The helical face of the serine/threonine-protein kinase RsbW from Pseudoxanthobacter poses a mixed chemical problem: a binder must cover exposed hydrophobic side chains while accommodating the acids, arginines and histidines among them.

Target sequence: MVDAIDLTVPAEIGALDAVHDSIHAFSRRHGLAPRTSYALELVVDEFMTNVVEHGYEGLEPGPVSLLVTMVDGVIQGEIADEGHAFDPTAAPEPDITSDVAERAVGGLGVHLSRHLLDSLDYRRAGIRNIVRFRLTPQPT

Starting antibody Fv: VH: EVQLVESGGGLVQPGRSLRLSCAASGFTFDSFFSHWVRQVPGKGLEWVSGIDEYSGFKGYVKSVKGRFTISRDNAKNSLYLQMNSLRAEDTALYYCVKNYVTSEDYRPQYSWGQGTLVTVSS VL: DIQMTQSPSTLSASVGDRVTITCRASQSISIRLAWYQQKPGKAPKFLIYKTSRLQRGTPSRFSGSGDGTEFSLTISSLQPDDFATYYCLEIHGLIFTFGQGTKVEIK

Binder residues carry H: (heavy) or L: (light) and are numbered sequentially along each chain; unprefixed residues are the target's. Each mutant is built on and compared with the template, the best design so far. All structures and binding effects here, however plausible, are predictions rather than measurements.

The first mutant is H:E104R + H:Y110G + L:S28R. H:E104 grazes R28, H:Y110 grazes Y38, and L:S28 hydrogen-bonds to E53. The takeaway is that predicted binding deteriorates sharply. No reliable pose emerges, so contacts cannot explain the loss.

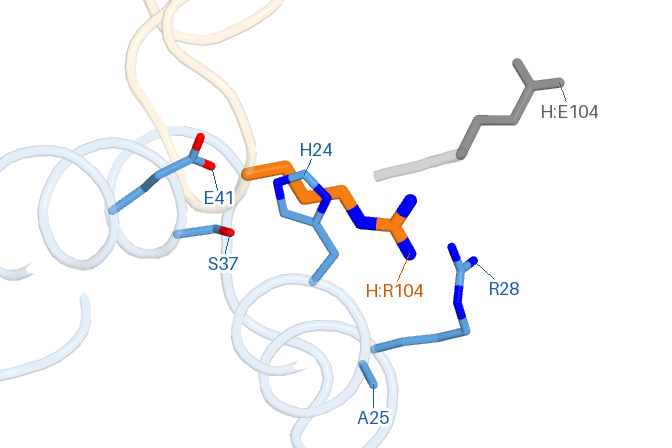
H:E104R is laid onto the template's pose near H24, R28 and E41, with the old side chain gray, the new one orange and target residues blue. In every panel, a dashed line is a polar contact in that particular model; the text follows the consensus of the predictions, so the two can differ.

In H:F33L + L:R53W, the original phenylalanine touches Y38, and the arginine touches H20 and forms salt bridges with D17 and D21. The modelled interface is less stable. H:L33 keeps Y38 and L:W53 lies against H20 and H24, but the pose shifts. Losing both salt bridges is a plausible cause.

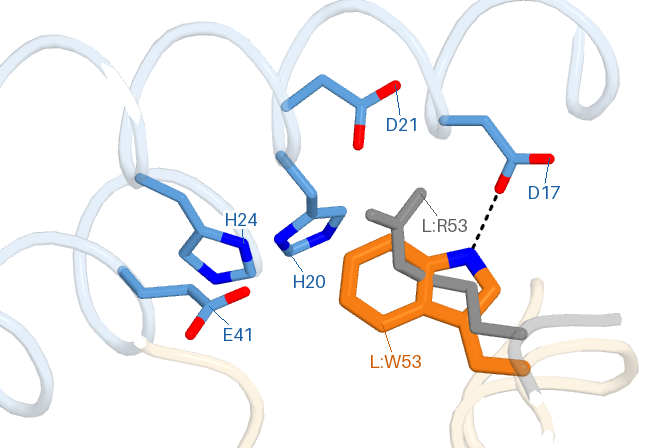
L:R53W is shown with D17, H20, D21 and H24.

H:D52L + H:S55I replaces an aspartate that grazes L112 and a serine with no steady partner. The result for computed binding is a gain, and this mutant becomes the template. H:L52 packs against L112 and H:I55 against H115. Nonpolar side chains probably cover this helix better than small polar ones, though neither replacement is tested alone.

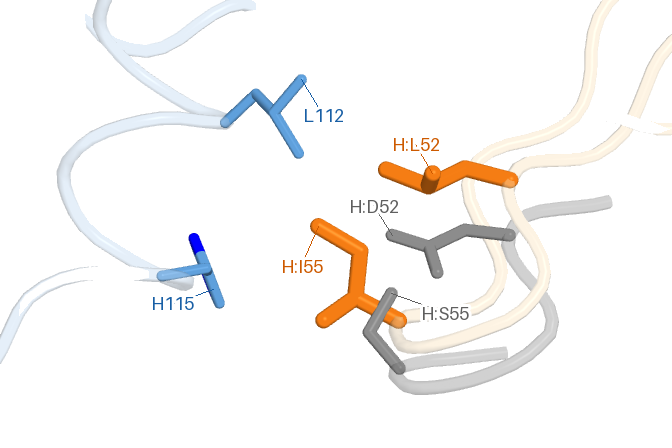
H:D52L + H:S55I is shown beside L112 and H115.

Next comes H:Y54E + H:P108Y + L:I29W. H:Y54 rests on and hydrogen-bonds to R35, H:P108 contacts Y38 and E41, and L:I29 skims E53. In this mutant, the predicted interaction is weakened. H:E54 forms a salt bridge with R35, H:Y108 keeps both partners, and L:W29 reaches target residues H54 and V105. Light-chain contacts lost at L16 and R103 may outweigh these additions.

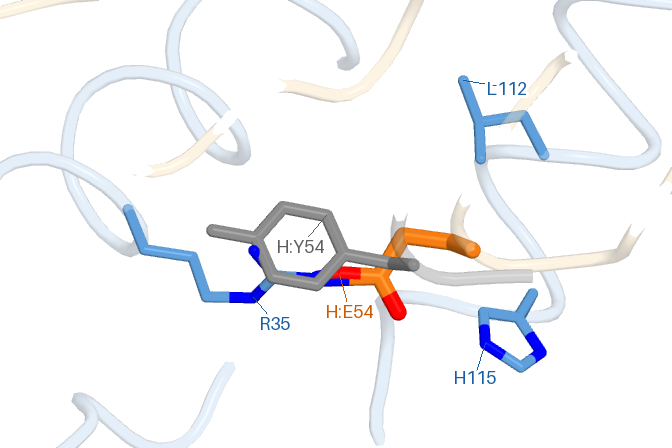
H:Y54E is shown with R35, L112 and H115.

H:K58Y + H:G59W alters two CDR-H2 residues that make no lasting target contact. The change is predicted to be neutral for binding and is not kept. H:Y58 brushes I96, while H:W59 meets I96, V100, R103 and L108. Loss of the hydrogen bond from L:T97 to R103 may offset the added packing.

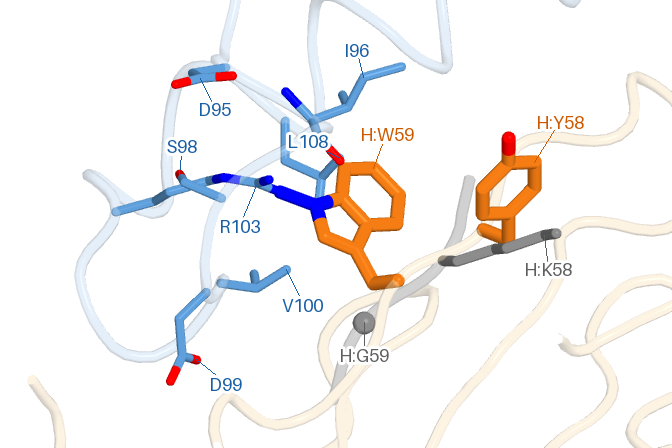
H:K58Y + H:G59W is shown near I96, V100, R103 and L108.

H:I55V + L:S28A trims an isoleucine resting on H115 and a serine that only skims E53 in this template. The binder bearing it is expected to perform like the template, which stays. H:V55 still reaches H115, suggesting that a smaller branched side chain suffices. L:A28 has no steady contact, but there is apparently little to lose.

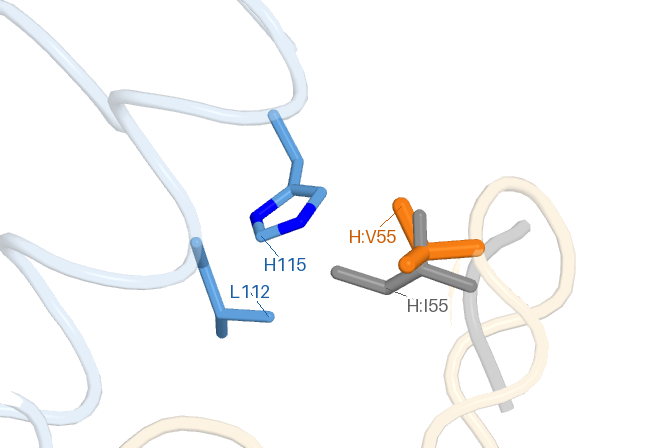
H:I55V is shown beside L112 and H115.

H:Y54A + H:Y106I replaces two tyrosines. The first engages R35. The second, in CDR-H3, nestles among H24, S27, R28, L32, P34 and S37, hydrogen-bonding to H24 and the backbones of S27 and L32. The takeaway is that computed binding deteriorates. H:A54 hardly reaches R35 or H115, and H:I106 keeps only P34 and S37. The missing rings and hydrogen bonds probably account for the loss.

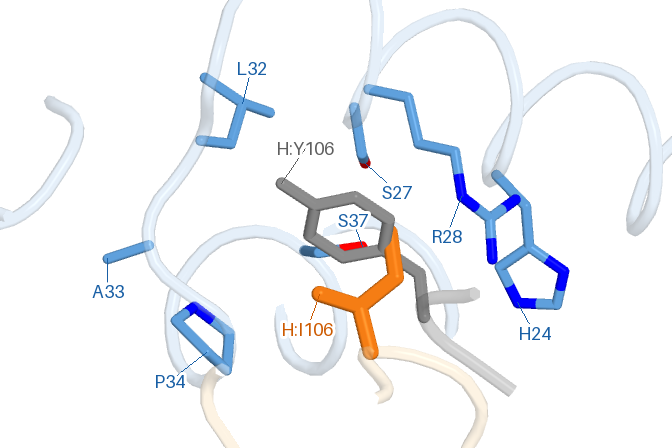
H:Y106I is shown among H24, S27, R28, L32, P34 and S37.

In H:Y54P + H:R107E + L:G93F, the outgoing tyrosine engages R35, the arginine leans on H24, and the CDR-L3 glycine has no steady partner. The interface is predicted to be more stable, and all three are carried forward. H:P54 stays against R35, which gains a hydrogen bond from the H:S31 backbone. H:E107 hydrogen-bonds to H24 despite the nearby negative charge of D21. L:F93 covers L42, G109 and L112, plausibly filling a hydrophobic gap.

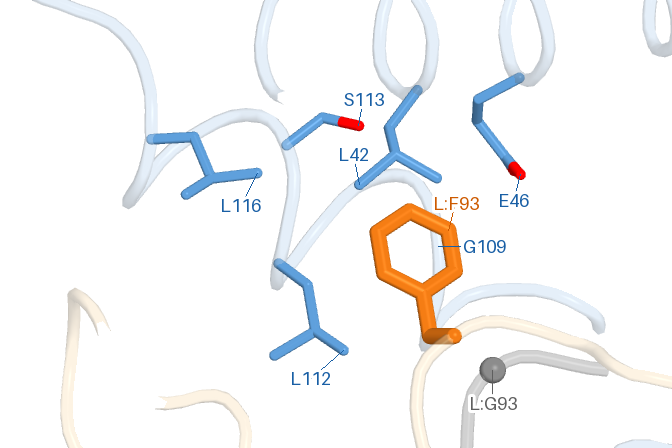
L:G93F is shown with L42, G109, L112 and L116.

H:P54Y + H:E107R restores the earlier residues facing R35 and H24 while keeping L:F93. For predicted binding, the result is a loss relative to the template. H:Y54 touches R35 and H:R107 pairs with D21, but the hydrogen bonds from H:E107 and H:S31 disappear. This implies that H:P54, H:E107 or both contribute beyond anything L:F93 supplies.

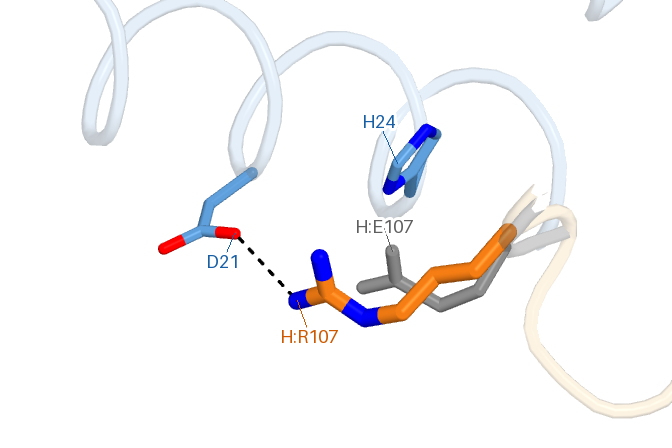
H:E107R is shown beside D21 and H24.

With H:F32M + L:K50S, the phenylalanine being replaced contacts R35, Y38, A39, L42 and L116, while the lysine touches H20 and bridges E41 and D45. The modelled interaction is preserved, and the template stays. H:M32 retains all but L116, so a flexible hydrophobe seems able to stand in for the ring. L:S50 merely grazes H20; the lost salt bridges may barely repay the cost of desolvating their charges.

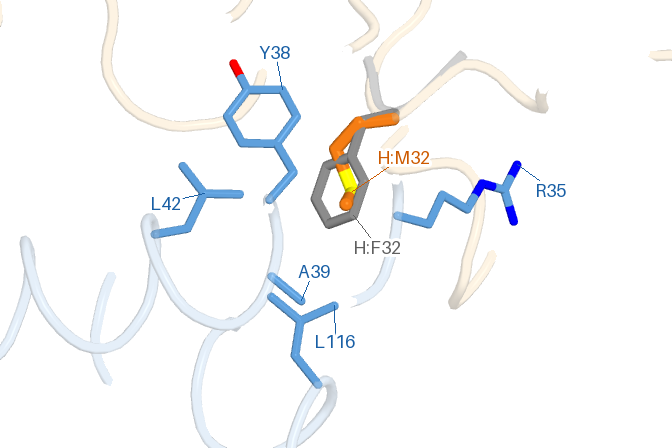
H:F32M is shown among R35, Y38, A39, L42 and L116.

H:P54Y + L:S30W + L:S52N changes the proline on R35, a serine on T49 and E53, and a serine hydrogen-bonded to D17. The change is expected to hurt binding. H:Y54 keeps R35, L:W30 spreads over I13, L16, T49 and V52, and L:N52 still bonds to D17. The H:S31 and L:S28 hydrogen bonds vanish, as in the previous H:P54Y mutant, so removing the proline may be partly responsible.

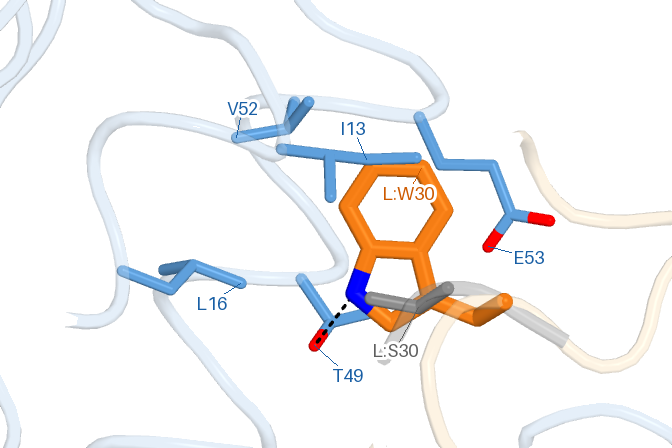
L:S30W is shown with I13, L16, T49, V52 and E53.

H:F33L + H:Y106G + L:S52K involves the phenylalanine now on L42, the tyrosine lodged between H24 and S37, and the serine bonded to D17. This binder is predicted to underperform the template by a wide margin. H:L33 only brushes Y38 and H:G106 holds no steady contact, although L:K52 gains a salt bridge to D17. Emptying the tyrosine's site, and perhaps loosening its loop, is the likeliest cause.

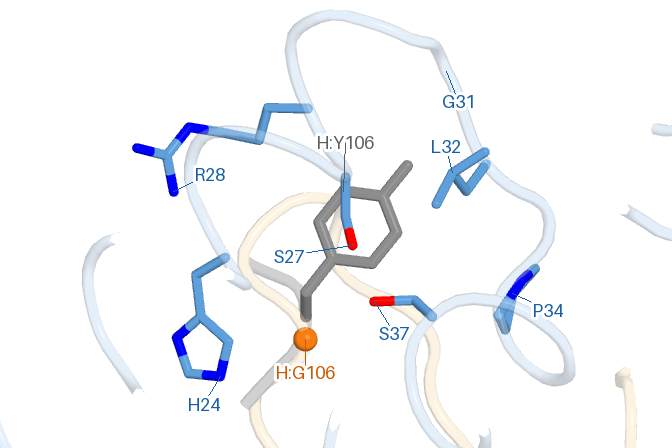
H:Y106G is shown among H24, S27, R28, L32 and S37.

H:N99E + H:E107S replaces CDR-H3 residues that touch and hydrogen-bond to Y38 and H24, respectively. The takeaway is that modelled binding deteriorates. H:E99 keeps its hold on Y38, but H:S107 lets go of H24, and H:P54 leaves R35. Serine may be too short, or the new charge near Y38 may be costly to bury.

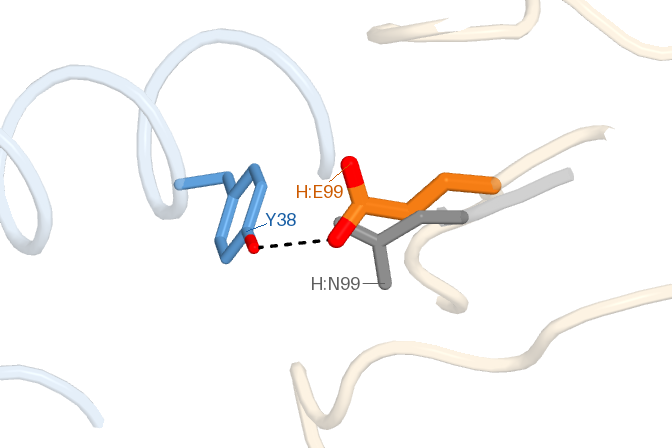
H:N99E is shown beside Y38.

In L:K50R + L:S52K, the original lysine contacts H20, E41 and D45, and the serine bonds to D17. The computed interface is about as stable as before, so neither replacement is kept. L:R50 holds H20 and E41 but not D45, and L:K52 scarcely reaches D17. The extra positive charge seems to find no firm partner.

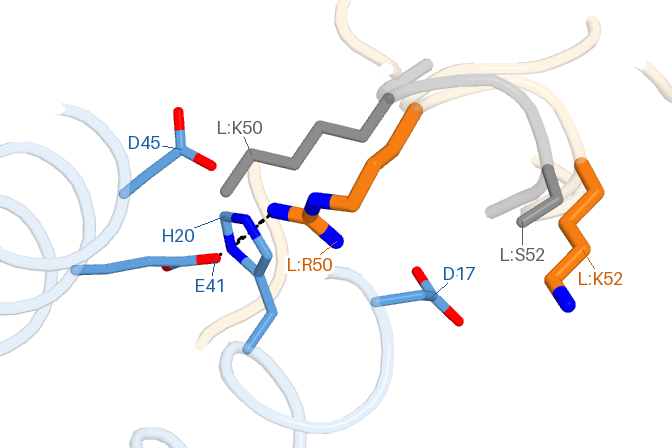
L:K50R + L:S52K is shown with D17, H20, E41 and D45.

The best design overall carries H:D52L + H:Y54P + H:S55I + H:R107E + L:G93F. It is predicted to bind far better than the starting Fv, with a confidently modelled interface.

Final sequence: VH: EVQLVESGGGLVQPGRSLRLSCAASGFTFDSFFSHWVRQVPGKGLEWVSGILEPIGFKGYVKSVKGRFTISRDNAKNSLYLQMNSLRAEDTALYYCVKNYVTSEDYEPQYSWGQGTLVTVSS VL: DIQMTQSPSTLSASVGDRVTITCRASQSISIRLAWYQQKPGKAPKFLIYKTSRLQRGTPSRFSGSGDGTEFSLTISSLQPDDFATYYCLEIHFLIFTFGQGTKVEIK

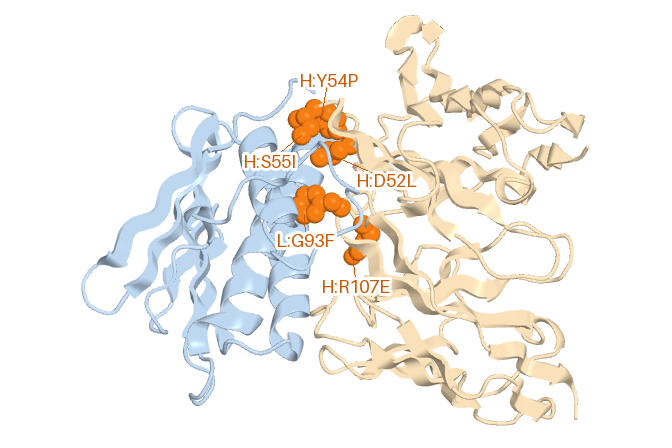
The final complex is shown with the target pale blue, the binder pale orange and the replaced side chains as orange spheres.

The predictions favor hydrophobic cover over L42, L112 and H115, supplied by H:L52, a branched residue at H:55 and L:F93, with phenylalanine or methionine at H:32 against Y38. They also favor tyrosine at H:106 for packing and hydrogen bonds, proline at H:54 beside R35 together with glutamate at H:107 beside H24, and arginine at L:53 facing D17 and D21. Position L:50 appears more tolerant. Because the replacements come in groups, each preference is an inference. The models argue against shrinking H:Y106 or removing the charge of L:R53, and against assuming that another tryptophan or salt bridge will help simply because it adds contacts.